Designing a minibinder against a bacterioferritin

The surface this binder covered was mostly helical: a stretch of exposed nonpolar side chains bordered by glutamates and lysines, a neighboring patch rich in leucine, and a polar loop at one edge. It belonged to a Planctomycetia bacterioferritin, a member of a family of iron-storage proteins.

Target sequence: MASQELLNLLNEILKHEWTGVAQYSQNSFIAEGVWREVFAEKFIGDAKESFGHAQLVGDKIVALGGVPVATRNEIKQSRDLQEVLQFSLEFESKAVEMYQQALELAEGNRPLVIFLEDILADEQEGVDEYTKLLRNSEGSAAGTKPSEKTA

Starting sequence of the 93-residue binder: GLMMDLLEAFRQIKAILENVDDVPEKAAKVRAVLGKFRKKIIAAAKKNPSYNEVLKKNDAEGGLLINTIEKGEDAKIDLQKWAFQIGLKIEAQ

Backbone model:
């Protein structure tokens, strides 16, 4: 039997996922010029991933006897791609934090733990992707010049 | 300018990554695209030396990209990171 605390947290997670659908969709719309071609497909993919996670969490809330929310939080808009990428890192990091909290409340319910861990892994991949995108490689001693063997 | 050259390089590398499975062939083709783009950066730097900062950045980020490809670590290839970091440096000039 799912606690009300767990159901409330799952609904906060669902709200966050609905927010991701809107946030990443807007990112894909307002990206301009070269950045649109480089990033629009990634942002659309992230919006679709949030939608998929929302479907999974919403169905799970119903199975646990709750009522899934159809609301979202406010999104953060910026025309500065670097700000958008930083906001996306923060957004994905919050998702990781929320799924970790849900795992604590799901302790002892093995099927629910497996369910949450699968989504948590996807969220961590998102954090890793945005972290790497924002990382300054000039501060790394490991860089190798790609042109040494070509043109 | 250099932003359009970057976009063309991005398109070509993306197509190579999508259509070439053989790791040595994939790496050789990507190196050729990176080399061609590098020459365009050098040409721009001759006219405006501030573009040497773009050259430094491209050598670092391009090195990470090509090393990952040469190791056959397809899941770790991050073309968007290369394009973003180079484009950011171009725009700063």

All structures and effects described here came from computation, not from experiment. Each design was made from, and compared with, the best one so far, called the parent.

At the start, the binder's first helix lay along the target's Val34, Trp35, Glu37, Val38 and Glu41. Its fourth helix covered Val38, Phe39 and the leucine patch, and its third reached toward target residues 136 to 138.

The substitution set L7A+R31Q+A83L matched the parent in predicted binding. In the first helix, Ala7 kept Leu7's contact with the target's Val34 but lost Glu37. In the fourth, Leu83 added the target's Trp35 to Val38, while residue 31 had hardly been engaged at all. The pose shifted, and gains may have offset losses.

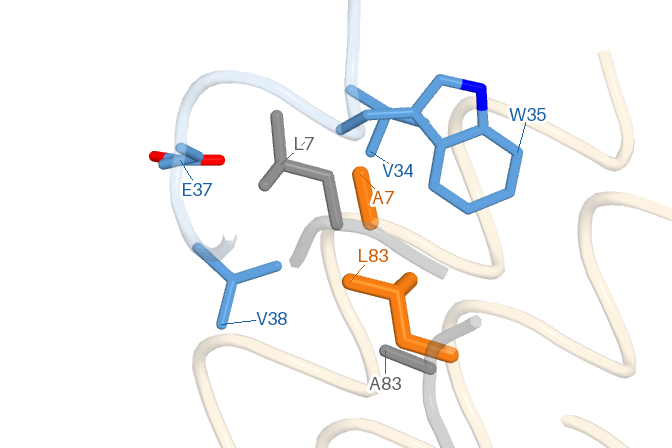
A83L and L7A near the target's Val34, Trp35, Glu37 and Val38, with old side chains in gray, new ones in orange and target residues in blue. In every panel, a dashed line is a polar contact in that particular model; the description keeps to bonds found in a majority of the models.

The predicted affinity of the L7F variant came out far behind the parent's. Leu7 had rested on the target's Val34 and Glu37, and with phenylalanine there the binder could not be placed reliably. The rigid ring was probably too bulky for this spot.

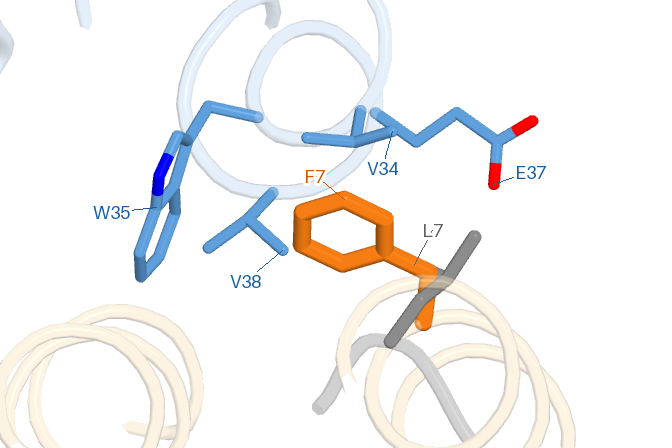
L7F beside the target's Val34, Trp35, Glu37 and Val38.

Edited by D59E+E61K+Q80N, the binder was expected to bind much less strongly. Asp59 had been peripheral, but Glu61 had hydrogen-bonded to the target's Ser137, and Gln80 had lain against its Val38 and Phe39. Either the charge reversal or the shorter amide could have hurt, but no dependable pose emerged, and the effects could not be separated.

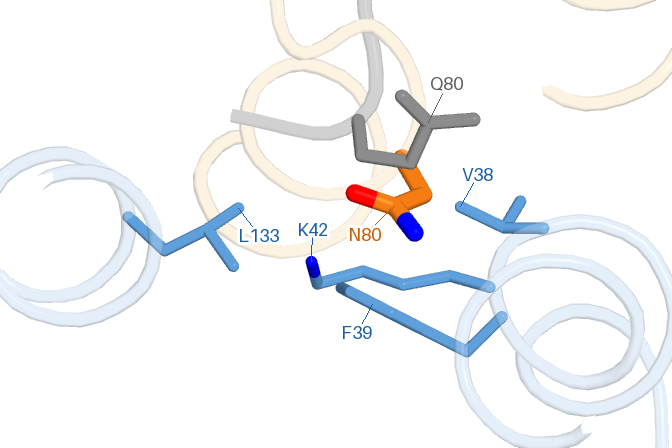
Q80N, laid onto the parent's pose, near the target's Val38, Phe39, Lys42 and Leu133.

F10L+K39F+G87Q probably impaired binding severely, according to the model. This design also lacked a convincing pose. The binder's Phe10 had covered the target's Val38, Gly87 had grazed Trp35, and Lys39 had made no lasting contact. Less cover for Val38 or crowding near Trp35 were both plausible causes.

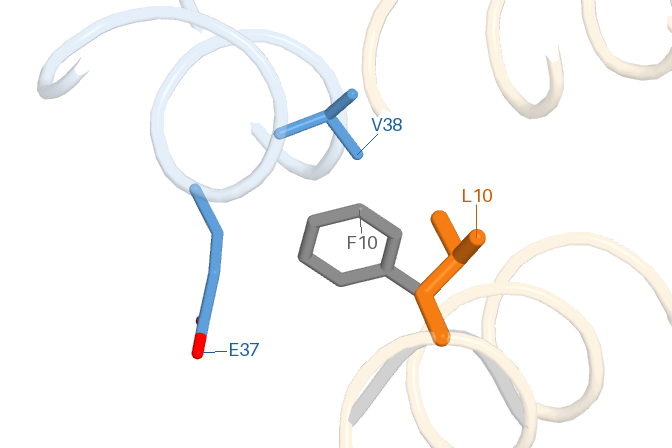
F10L, laid onto the parent's pose, beside the target's Glu37 and Val38.

Computationally, the binder carrying E53R bound unfavorably compared with the parent. Neither side chain at this third-helix position touched the target consistently, so the effect seemed indirect. As the pose moved, the binder's Leu88 met Ser137, but Lys57 left Glu138 and Gln85 lost its hydrogen bond to the backbone of Leu133.

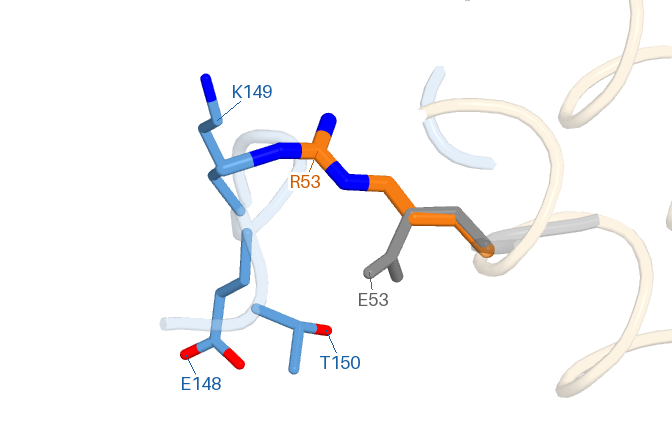
E53R, with the old binder laid onto the new pose, near the target's Glu148, Lys149 and Thr150.

A83V matched the parent in the prediction. Valine sat against the target's Val38 just as alanine had, so the extra carbons found no new partner.

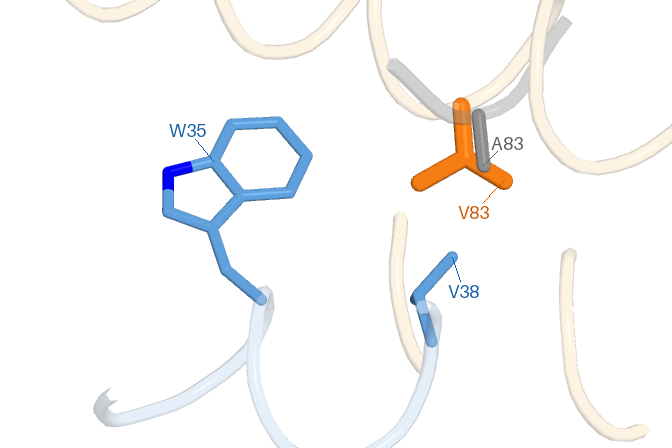
A83V beside the target's Trp35 and Val38.

The modelled affinity of the K81P variant came out about even. The binder's Lys81 had lain along the target's Lys132 and Leu133 and hydrogen-bonded to Ser137. Proline kept only Leu133, and the binder's Lys57 also lost Glu138. Proline usually strains a helix, and the contacts did not explain why it was tolerated.

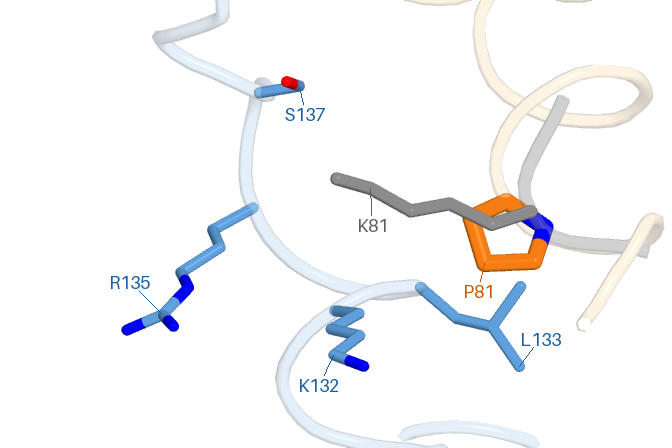
K81P near the target's Lys132, Leu133, Arg135 and Ser137.

With F84H, the binder was predicted to bind far more strongly, and this design became the parent. Histidine, smaller and more polar, kept the target's Trp35, Phe39 and Leu81 but gave up Gln82 and Leu85. The pose shifted, bringing the binder's Ile77 onto Lys42, Glu129 and Lys132, while Met3 left Trp35 and Gln85 lost its backbone hydrogen bond. The gain may have come from this reseating more than from the histidine's own contacts.

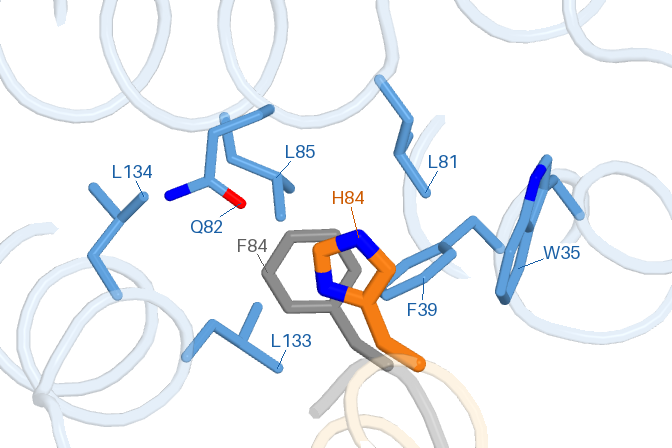
F84H among the target's Trp35, Phe39, Leu81, Gln82, Leu85 and Leu133.

Q80L probably improved binding, by the calculations, and was carried forward alongside His84. Gln80 had touched the target's Val38, Phe39 and Lys42 and hydrogen-bonded to the backbone of Val38. Leucine kept the same neighbors without that bond, and the binder also lost Phe10's contact with Glu37 and Lys81's bond to Ser137. An aliphatic side chain apparently suited this greasy spot, formed partly by the lysine's carbon chain, well enough to outweigh the losses.

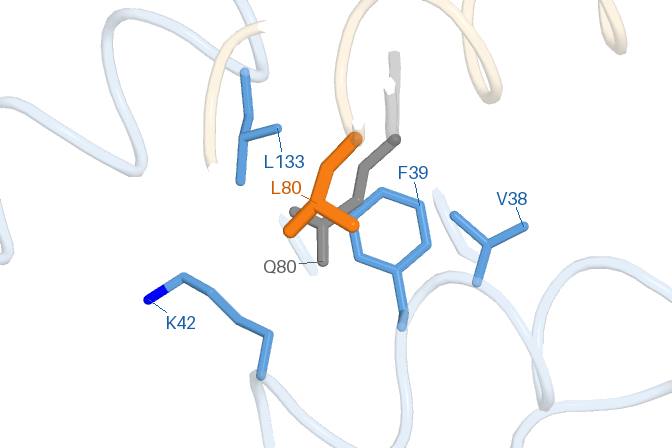
Q80L against the target's Val38, Phe39, Lys42 and Leu133.

In the computation, the binder carrying F10V+T68Q+D78W bound less favorably than the parent. Val10 still reached the target's Val38, and residue 68 lost only a glancing contact. Trp78, however, traded aspartate's salt bridge with Lys132 for a brush with Arg135. In the shifted pose, the binder's His84 gained Leu85, but Arg11 stopped packing against Glu37 and Ala83 left Val38. The missing salt bridge was one possible cause among several.

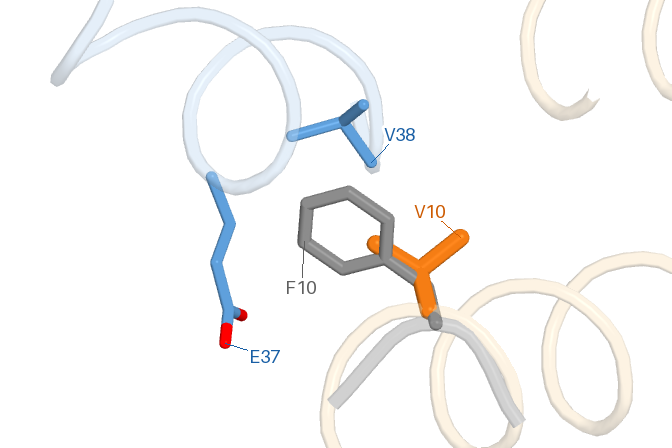
F10V beside the target's Glu37 and Val38.

L80I was predicted to match the parent. Isoleucine kept the target's Val38, Phe39 and Lys42 and added Leu133, while the binder's Phe10 regained Glu37. Either aliphatic shape seemed to serve, and leucine stayed.

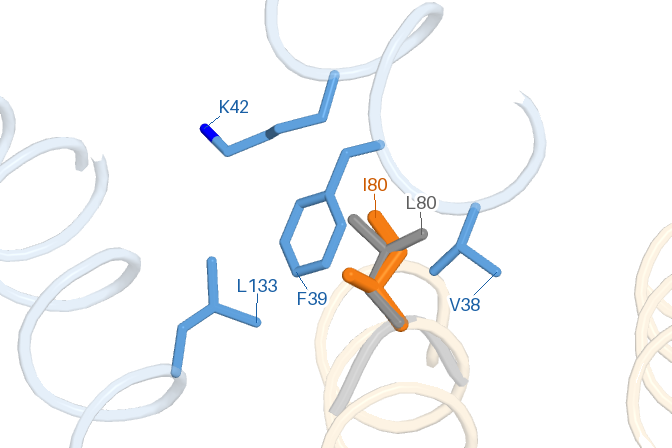
L80I against the target's Val38, Phe39, Lys42 and Leu133.

The computed affinity of the H84S variant came out level with the parent's. Serine lost the target's Trp35 and Leu81 and held only Phe39, but the pose adjusted and the binder's Leu88 moved onto Trp35. That compensation may explain why a ring was dispensable here.

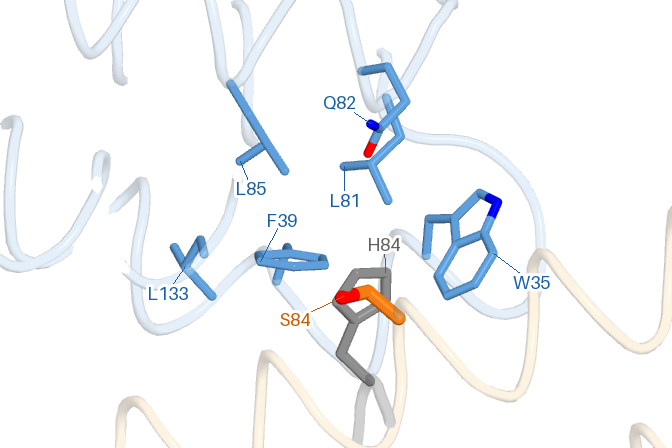
H84S near the target's Trp35, Phe39, Leu81 and Leu85.

Edited by L80F, the binder was expected to bind less strongly. The ring met the same target residues as leucine, Val38, Phe39 and Lys42, and the binder's Phe10 picked up Glu37. No lost contact accounted for the drop, though a large, flat ring may have fitted less well than leucine or isoleucine.

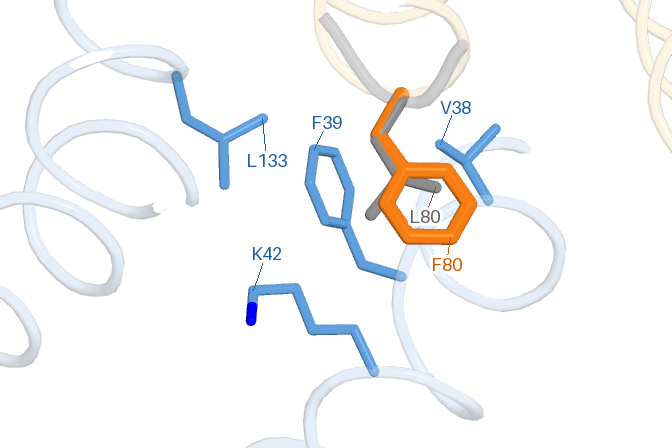
L80F against the target's Val38, Phe39, Lys42 and Leu133.

I77N probably impaired binding, the model indicated. Ile77 had nestled among the target's Lys42, Glu129, Lys132 and Leu133. Asparagine gained a hydrogen bond to the backbone of Glu129 but let go of both lysines, and the binder's Asp78 lost its salt bridge to Lys132. Although charged residues surrounded this site, their carbon chains seemed to call for a nonpolar partner.

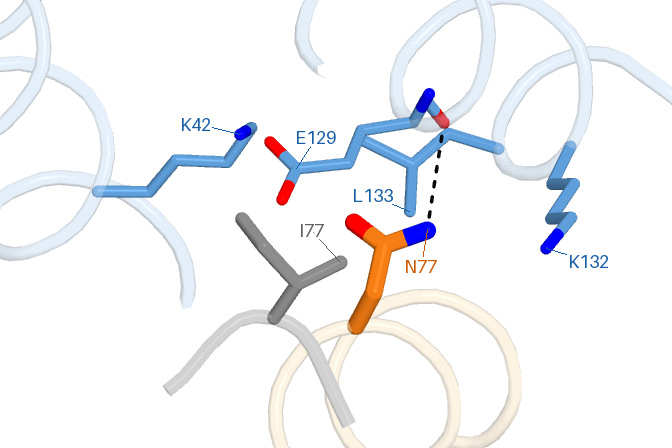
I77N among the target's Lys42, Glu129, Lys132 and Leu133.

Computationally, the binder carrying Q85F bound comparably to the parent. Gln85 had only skimmed the target's Leu133 and Arg135, whereas phenylalanine lay on Leu134, Arg135 and Asn136. The binder's Lys81 meanwhile lost Lys132, which may have cancelled any benefit of covering this largely polar edge.

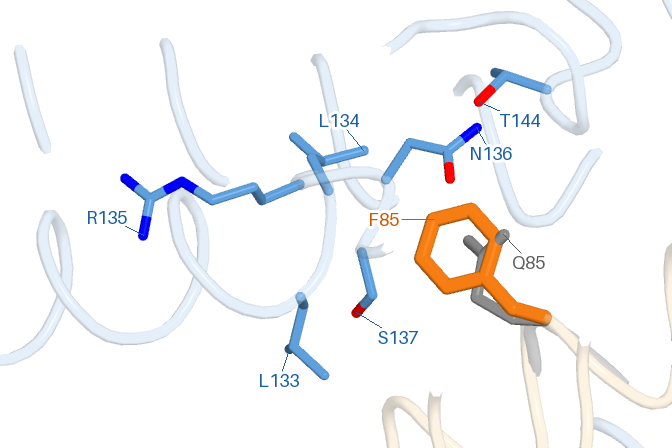
Q85F near the target's Leu133, Leu134, Arg135 and Asn136.

The set K57Q+H84F+I86T outperformed the parent in predicted binding and replaced it. In the third helix, Gln57 hydrogen-bonded to the target's Asn136, where lysine had only grazed Ser137 and Glu138. The restored Phe84 recovered Gln82 and Leu85, and residue 86 made no regular contact before or after. The pose moved again, returning the binder's Met3 to Trp35 and letting Glu61 bond to the backbone of Ser137, though Glu53 drew near the like-charged Glu138. No single substitution could be credited, but the earlier gain from removing Phe84 suggested that this position depended on its surroundings.

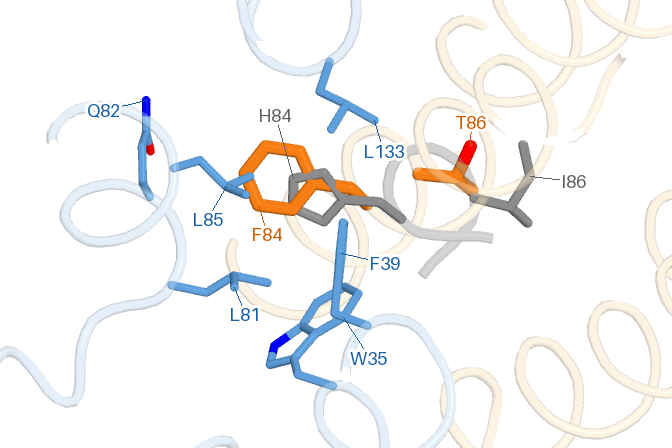
H84F and I86T near the target's Trp35, Phe39, Leu81, Gln82 and Leu85.

That design was the best overall, with a confidently modelled interface and far better predicted binding than the start. It differed from the start only by K57Q+Q80L+I86T.

Final sequence: GLMMDLLEAFRQIKAILENVDDVPEKAAKVRAVLGKFRKKIIAAAKKNPSYNEVLKQNDAEGGLLINTIEKGEDAKIDLLKWAFQTGLKIEAQ

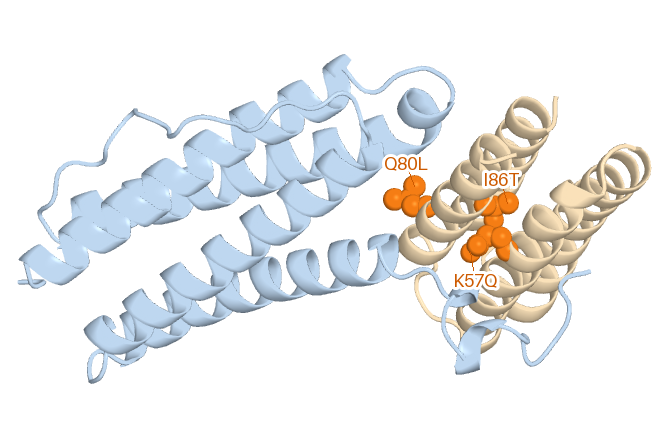
The final complex, with the target in pale blue, the binder in pale orange and side chains that differ from the start as orange spheres.

For this target, the predictions favored a fourth helix with midsized aliphatic anchors: leucine or isoleucine at binder position 80, over the target's Val38 and Phe39, and isoleucine at 77, between Lys42 and Leu133. Position 84, facing Trp35 and Phe39, accepted phenylalanine, histidine or serine depending on context, and positions 81, 83 and 85 tolerated the changes tried. In the first helix, the best design kept nonpolar Met3, Leu7 and Phe10 against the target's Val34, Trp35 and Val38.

Around this core it had salt bridges from the binder's Arg11, Lys14, Asp78 and Lys89 to the target's Glu37, Glu41, Lys132 and Glu138, respectively, and hydrogen bonds from Gln57 and Glu61 to Asn136 and Ser137, though none was tested alone. The predictions argued against phenylalanine at binder position 7 or 80, asparagine at 77 and arginine at 53, and, less directly, against disturbing Phe10, Glu61 or Asp78.